# Reshaping a minibinder for Mycoplasmopsis pulmonis thioredoxin

A tyrosine on a surface loop of *Mycoplasmopsis pulmonis* thioredoxin offers a binder both an aromatic ring and a hydroxyl group. Nearby runs a helix that displays methionine, proline and valine side chains, edged by polar residues. Here we compare variants of a 67-residue helical minibinder against this site.

Target sequence: METLLWKDAREKIKKGVNFVEFAAPWCPDCVMMKPVIEQVEQEIKNLNLPVNFYHVNADESGMFRKADAEVAVLRIPTHYIVKDGKQVFIGYEYFPKHILVEKIKELFK

Starting binder: GPDYVGMSDEELAALSREEQEEAARAFFREEGLDPEKVELILAEMPDEFLVALLRAIRRILRRRRAQ

Predicted starting complex, target first:
């Protein structure tokens, strides 16, 4: 999973299906989610679905807990799914692997 | 293994580091995660973070029982 500054990620997510994880190293829930997201990425790759996975540091993004930010990074980790520049899912804190995999697969039905 | 869902904060914190790690392993195993990735995370986790992780796991499991 590639780590990007938000300024770069915001340009890359304008096309295709993209999964963006907003997280921070001081966050225990984010550390817990790391292996979950890595396995989601692997399973999506094994299904040959064209999804890009990006990691963005929530503090560096300038959006953490900002009411008027372009992405609602209200709690971390934030699981942000974008199709052609439009938000199709946003979730907070813990999500089981299979739930995230199903959210992504739904975009290709 | 012990029923972590029923434990108080004090009971969770009183577990040995090894018992706390095994509780986390059991949860991640049920979630279908790669045990090698889980071990890497646990090996570097400070004690305070592991207790916070167990409280997060307990919160998740309690919500599942309530449904």
């Amino acid at each position: 999973m590639e780590t990007l500054l938000w300024k770069d990620a915001r340009e890359k997510i304008k096309k295709g299906v993209n999964f963006v994880e907003f997280a921070a190293p001081w966050c225990p829930d984010c550390v817990m989610m790391k292996p979950v997201i890595e396995q989601v990425e692997q399973e999506i790759k094994n299904l040959n679905l064209p999804v890009n996975f990006y990691h963005v540091n929530a503090d560096e993004s300038g959006m953490f807990r900002k009411a008027d930010a372009e992405v609602a990074v209200l709690r971390i980790p934030t699981h942000y799914i974008v199709k052609d520049g439009k938000q199709v899912f946003i979730g907070y804190e813990y999500f089981p692997k299979h739930i995230l995999v199903e959210k992504i697969k739904e975009l290709f039905k | 293994g012990p029923d972590y869902v029923g434990m108080s904060d004090e009971e969770l914190a009183a577990l040995s580091r090894e018992e706390q790690e095994e509780a986390a392993r059991a949860f991640f195993r049920e979630e279908g995660l790669d045990p090698e990735k889980v071990e890497l995370i646990l090996a570097e986790m400070p004690d305070e973070f592991l207790v916070a992780l167990l409280r997060a796991i307990r919160r998740i499991l309690r919500r599942r029982r309530a449904q």

Every structure and binding outcome here is a prediction, with no affinity measurement behind it. Each design is made from the running best, initially the starting binder.

## F27Y/L33Y

Does F27Y/L33Y compromise predicted binding relative to the start? Yes, it does. The binder's Phe27, in helix 2, rests against target Tyr94, while its loop residue Leu33 lies on target Pro35, Val36 and Gln39. With both replaced, no reliable bound arrangement emerges. The larger, more polar tyrosines may fit these surfaces poorly, though their effects cannot be separated.

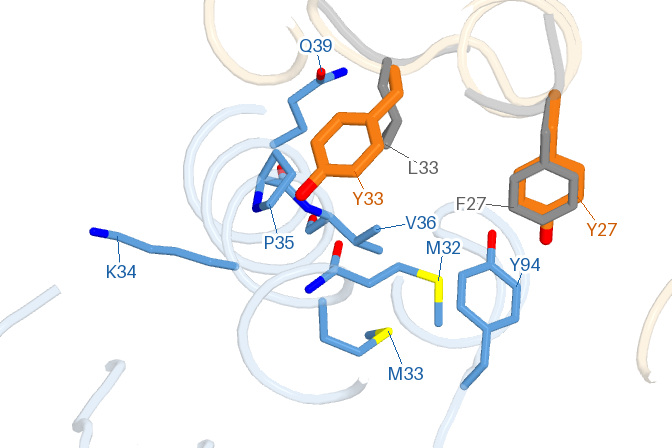
F27Y/L33Y overlaid on the earlier pose, with old side chains in gray, new ones in orange and target residues, including Pro35 and Tyr94, in blue. In every panel, a dashed line is a polar contact in that particular model; a bond that most other predictions lack is treated as absent in the text.

## E31F

Should we expect E31F to leave binding intact, or change it? The prediction is a change for the worse. Glu31, in the binder's helix 2, lies against target Tyr94 and hydrogen-bonds to it. Phenylalanine cannot make that bond, which may be why this variant has no clear placement.

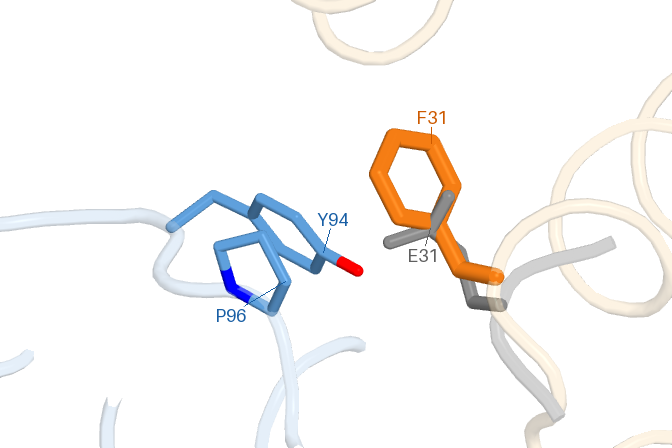
E31F overlaid on the earlier pose, beside target Tyr94 and Pro96.

## F28I/G32W

Is binding impaired by F28I/G32W? Yes, it is predicted to suffer. The binder's Phe28, in helix 2, covers target Met32, and the backbone of its loop residue Gly32 hydrogen-bonds to target Gln39. The variant's docking is uncertain. Losing the ring, crowding the loop or both could be responsible.

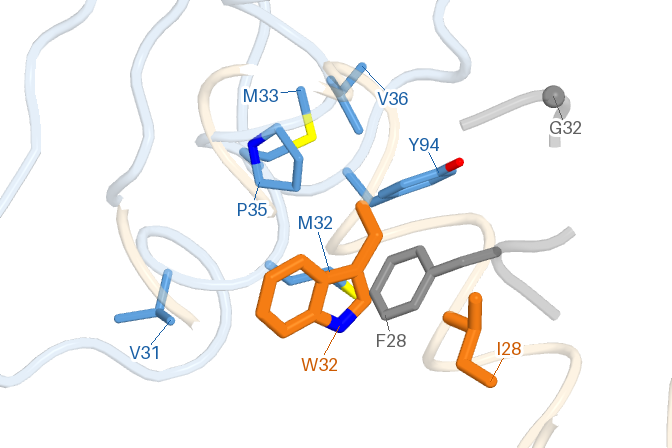
F28I/G32W overlaid on the earlier pose, near target Met32, Pro35, Val36 and Tyr94.

## A14K/L33V

What does A14K/L33V do to predicted affinity? It raises it greatly, and this design becomes the running best. Binder position 14, in helix 1, makes no lasting target contact as either residue. In the binder's loop, Val33 keeps leucine's contacts with target Pro35 and Val36 but lets go of Gln39.

Elsewhere, binder Phe27 gains target Met32, binder Phe28 gains target Val36, and binder Lys37 hydrogen-bonds to target Gln42, although the bond from binder Gly32 to target Gln39 disappears. The shorter valine plausibly lets its neighbours settle closer, but neither mutation is tested alone.

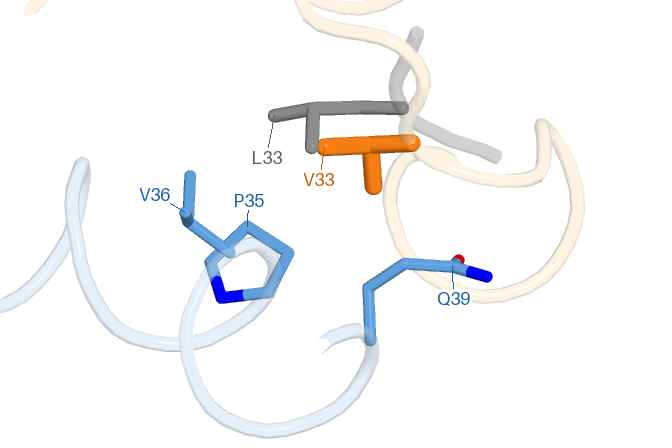
L33V with target Pro35, Val36 and Gln39.

## I60H

Does I60H make the modelled association less stable? Yes, much less. Ile60, in the binder's helix 4, touches target Met32 and Tyr94. Histidine keeps both and reaches target Pro96, and binder Lys37 gains a salt bridge to target Glu38.

However, target Tyr94 loses its packing with binder Phe27 and its hydrogen bond to binder Glu31, while binder Phe28 leaves target Val36. In this background, the polar ring seems to unsettle helix 2.

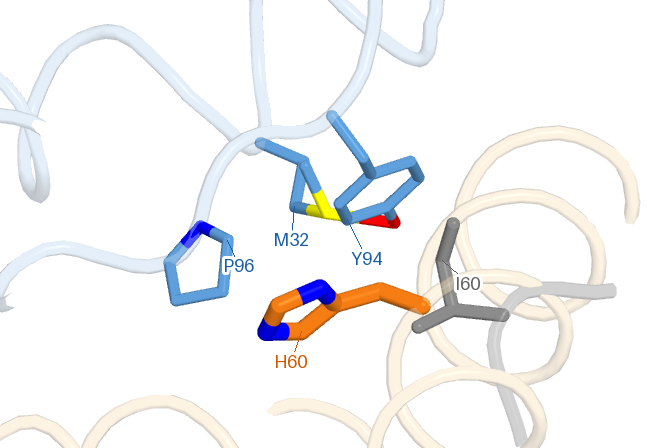
I60H with target Met32, Tyr94 and Pro96.

## G32W

Does G32W compromise binding relative to the running best? Yes, severely, according to the prediction. Binder Gly32 only grazes target Gln39, Glu43 and Lys97, yet tryptophan here leaves no convincing complex. Glycine can adopt backbone angles that other residues resist, so the loop may need its shape or its small size.

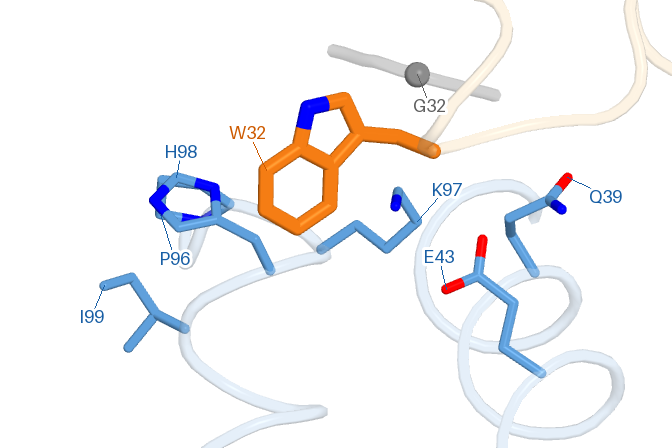
G32W overlaid on the earlier pose, near target Gln39, Glu43 and Lys97.

## F49M/I60H

Is predicted binding impaired by F49M/I60H? Not at all; it is enhanced, and both mutations carry forward. In the binder's helix 4, Phe49 touches target Trp26, Pro28 and Val31, whereas Met49 touches only Val31. Binder His60 keeps target Tyr94 but drops Met32. Meanwhile, binder Leu53 and Ala56 gain target Val31 and Pro28, respectively.

Since I60H alone fares badly, F49M makes the difference, at least alongside histidine. Flexible methionine may let helix 4 sit more snugly than the rigid ring does.

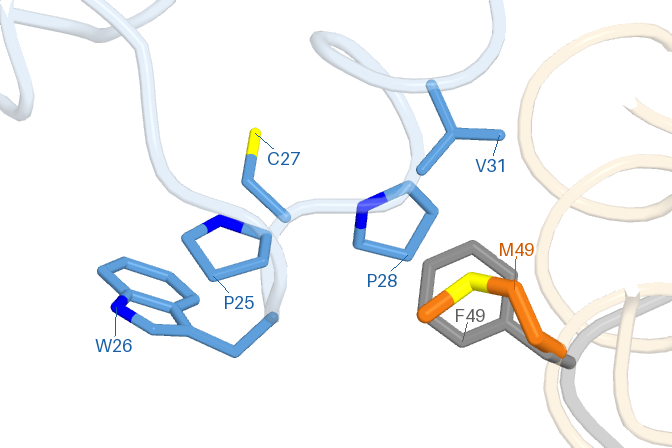
F49M with target Trp26, Pro28 and Val31.

## G32R

Should we expect G32R to leave binding intact, or change it? Expect a large change for the worse. Where binder Gly32 skims target Gln39, Glu43 and Lys97, arginine leaves the docking unresolved. Charged and aromatic replacements fare alike, which points toward size or backbone geometry.

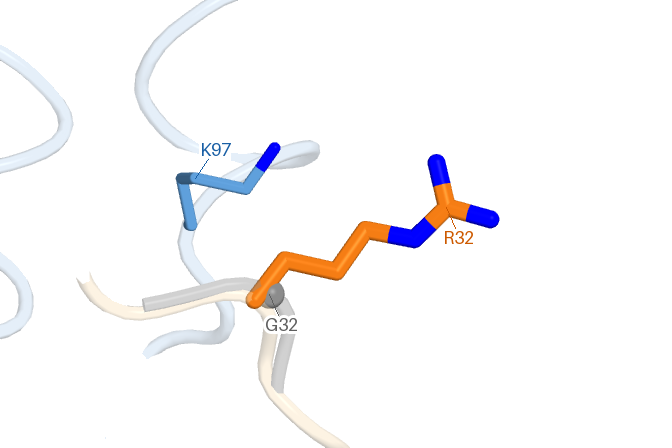
G32R overlaid on the earlier pose, beside target Lys97.

## A52L/L53F

What does A52L/L53F do to computed affinity? It lowers it sharply. In the binder's helix 4, Ala52 meets target Pro28, and its neighbour Leu53 meets target Val31 and Met32. Enlarging both gives no dependable binding mode, suggesting little spare room even for hydrophobic side chains.

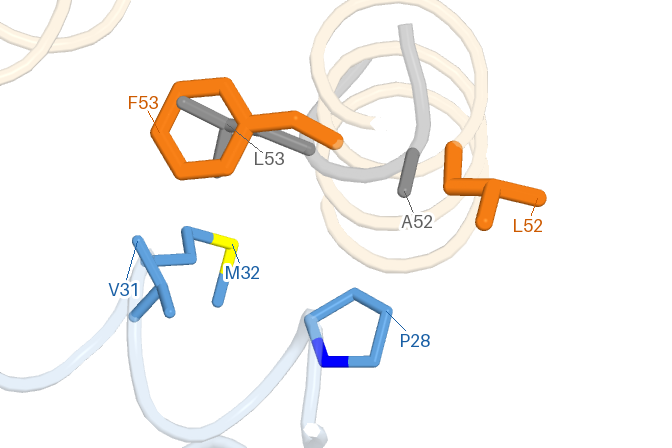
A52L/L53F with target Pro28, Val31 and Met32.

## E31F in the Met49/His60 background

Does E31F make this binder's predicted association less stable? Yes, far less. Binder Glu31 still rests on target Tyr94 and hydrogen-bonds to it, and phenylalanine again leaves the placement uncertain. Another ring appears to be no substitute for a polar partner.

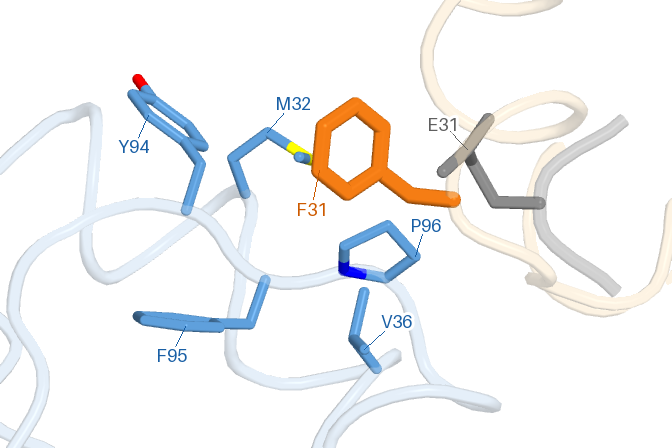
E31F with target Tyr94, Phe95 and Pro96.

## E31R/G32N

Does E31R/G32N compromise predicted binding? Yes, heavily, and no trustworthy complex emerges. Arginine reverses the charge of binder Glu31, the partner of target Tyr94, while asparagine adds a side chain to the binder's loop near target Gln39 and Lys97. Both positions are sensitive on their own, so either could contribute.

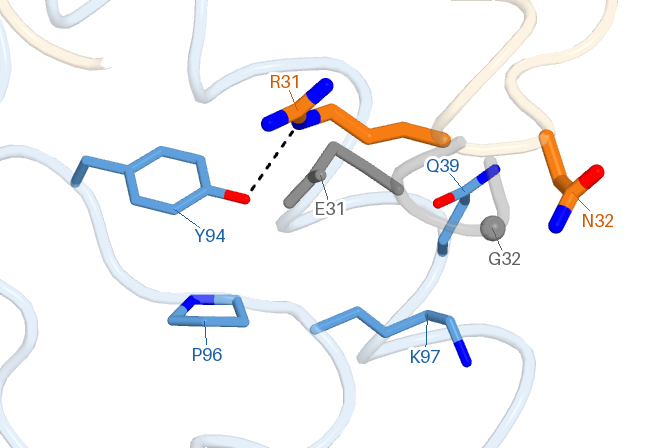
E31R/G32N with target Gln39, Tyr94, Pro96 and Lys97.

## F27V/G32Y

Should we expect F27V/G32Y to leave binding intact? No, it is predicted to become much worse. Binder Phe27 spans target Met32 and Tyr94, a reach valine probably lacks, and tyrosine puts bulk in place of binder Gly32. The variant cannot be placed reliably, and the loop mutation alone might account for that.

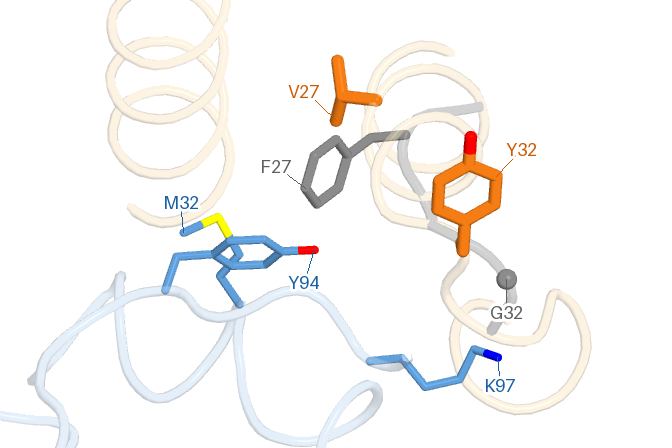
F27V/G32Y overlaid on the earlier pose, with target Met32, Tyr94 and Lys97.

## F28Y/H60W

Is binding impaired by F28Y/H60W? No, predicted binding is roughly preserved, and the running best stays. Binder Tyr28 keeps target Pro35 and Val36 but trades packing on Met32 for a hydrogen bond to its backbone. Binder Trp60 keeps target Tyr94, adds Met32 and Glu93, and hydrogen-bonds to Asp29.

Binder Glu31 also bonds to the backbone of target Lys97, and binder Val33 reaches target Gln39. In exchange, binder Phe27, Asp34 and Leu53 lose their packing on target Tyr94, Gln39 and Val31, respectively. The gains and losses seem to cancel.

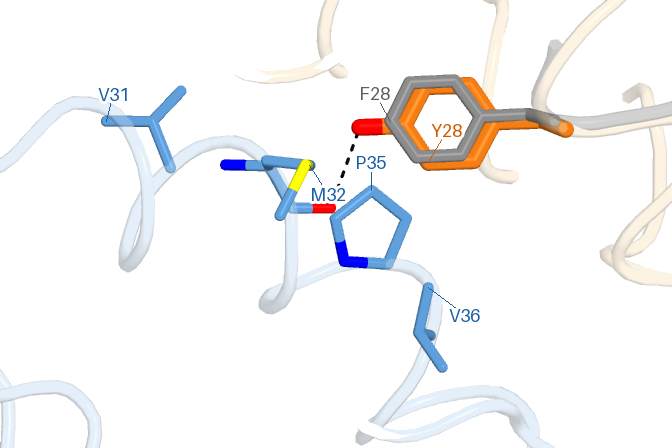
F28Y with target Val31, Met32, Pro35 and Val36.

## E31W/V33W

What does E31W/V33W do to predicted affinity? It lowers it steeply, leaving no well-defined complex. The binder gives up the glutamate that bonds to target Tyr94 and the compact valine that fits target Pro35 and Val36. Tryptophan may be too bulky for either role.

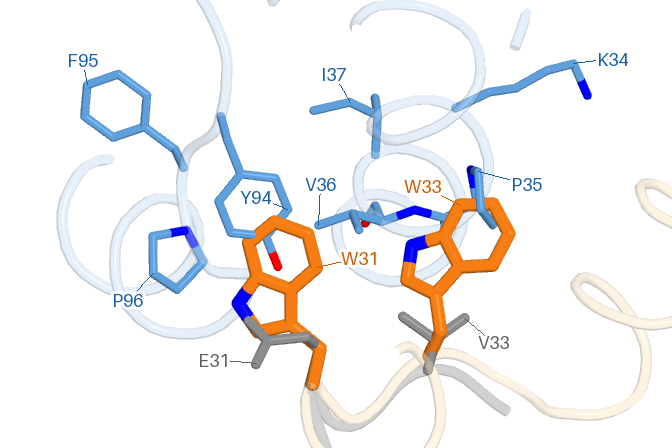
E31W/V33W overlaid on the earlier pose, near target Pro35, Val36 and Tyr94.

## A52Y/R59N

Does A52Y/R59N make the modelled association less stable? Yes, by a wide margin. In the binder's helix 4, Tyr52 touches target Pro28 as alanine does, but binder Asn59 loses arginine's salt bridge to target Asp29 and finds no steady partner.

Although binder Arg64 gains a hydrogen bond to target Tyr94, binder Phe27 leaves that ring, and binder Phe28 leaves target Met32 and Val36. Added bulk may shift the binder, the missing charge may loosen it, or both.

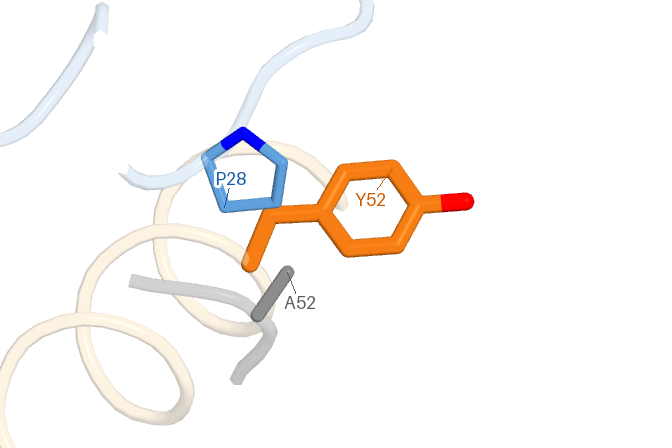
A52Y with target Pro28.

## F27L/K37R

Does F27L/K37R compromise binding relative to the running best? Yes, the predicted loss is large. Binder Phe27 lies across target Met32 and Tyr94, and binder Lys37, in helix 3, lies along target Glu38 and Gln39. Both swaps look conservative, yet the docking becomes uncertain. Leucine lacks the flat ring and arginine has a broader tip; this pair alone cannot show which matters.

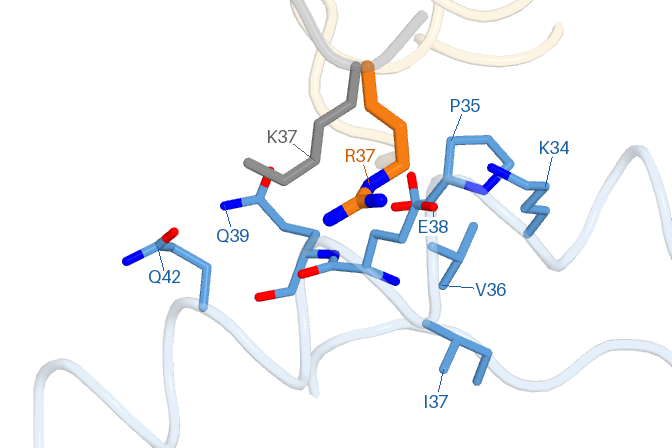
K37R overlaid on the earlier pose, near target Glu38, Gln39 and Gln42.

## I41L

Should we expect I41L to leave binding intact, or change it? The prediction is a change for the better, giving a new running best. Binder position 41, in helix 3, rests on target Pro35 both before and after, so the contacts do not explain the gain. Leucine generally favors helices more than isoleucine does, which may help.

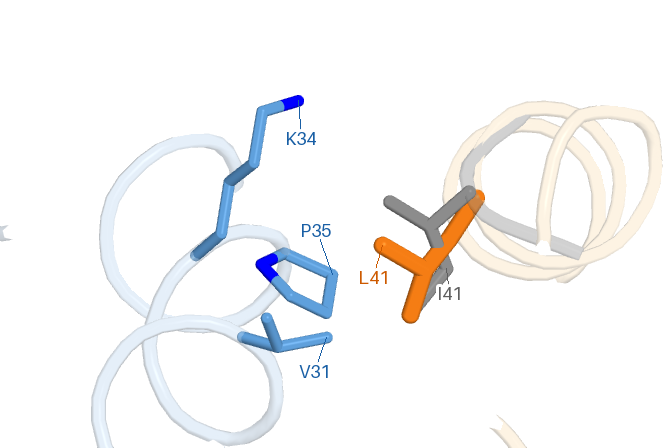
I41L with target Val31, Lys34 and Pro35.

## K37R

Is binding impaired by K37R? No, it is predicted to stay about the same, so lysine remains. Binder Arg37 still lies along target Glu38 and Gln39, with its hydrogen bond moving from Gln42 to Gln39. This suggests that F27L drives the loss in F27L/K37R, although the binder now also carries Leu41.

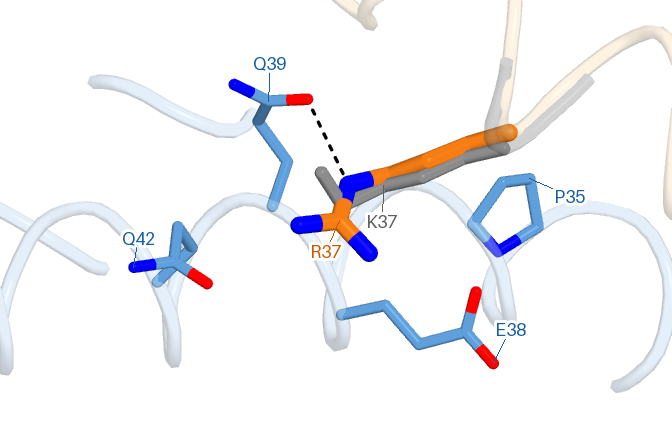
K37R with target Pro35, Glu38, Gln39 and Gln42.

## A14K/L33V/I41L/F49M/I60H

The best design overall carries these five mutations. Its interface is confidently modelled, and it is predicted to bind far better than the start.

Final binder: GPDYVGMSDEELAKLSREEQEEAARAFFREEGVDPEKVELLLAEMPDEMLVALLRAIRRHLRRRRAQ

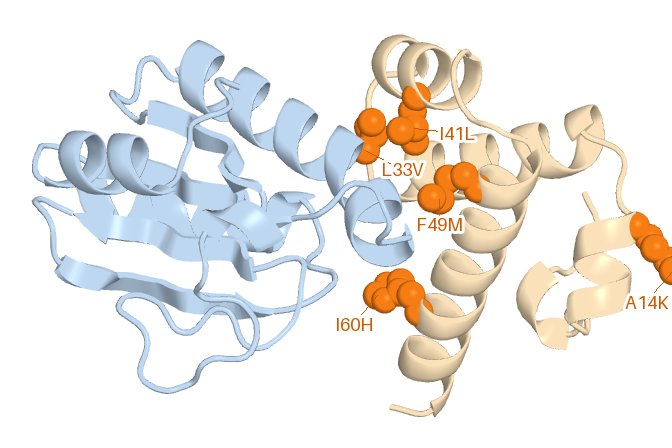
The final complex, with the target in pale blue, the binder in pale orange and side chains that differ from the start as orange spheres.

## What this target wants from a binder

The predictions favor a closely fitted hydrophobic centre. Binder Phe27 spans target Met32 and Tyr94, while binder Phe28 covers target Met32, Pro35 and Val36. Around these rings, the preferred design uses modest side chains: binder Val33 and Leu41 on target Pro35, and binder Met49, Ala52, Leu53, Ala56 and Ile57 along target Pro28, Val31 and Met32.

At the rim, they favor polar partners, most clearly binder Glu31 for target Tyr94. Binder Arg59 and Arg63 form salt bridges with target Asp29 and Glu93, the backbone of binder Asp34 bonds to target Gln39, and either lysine or arginine serves at binder position 37. Binder position 60 depends on context: histidine fares well with Met49 and poorly with Phe49.

The predictions argue against replacing the binder's Gly32 or Glu31 and, on evidence from paired mutations, against changing its Phe27 or adding bulk at its positions 33, 52 and 53.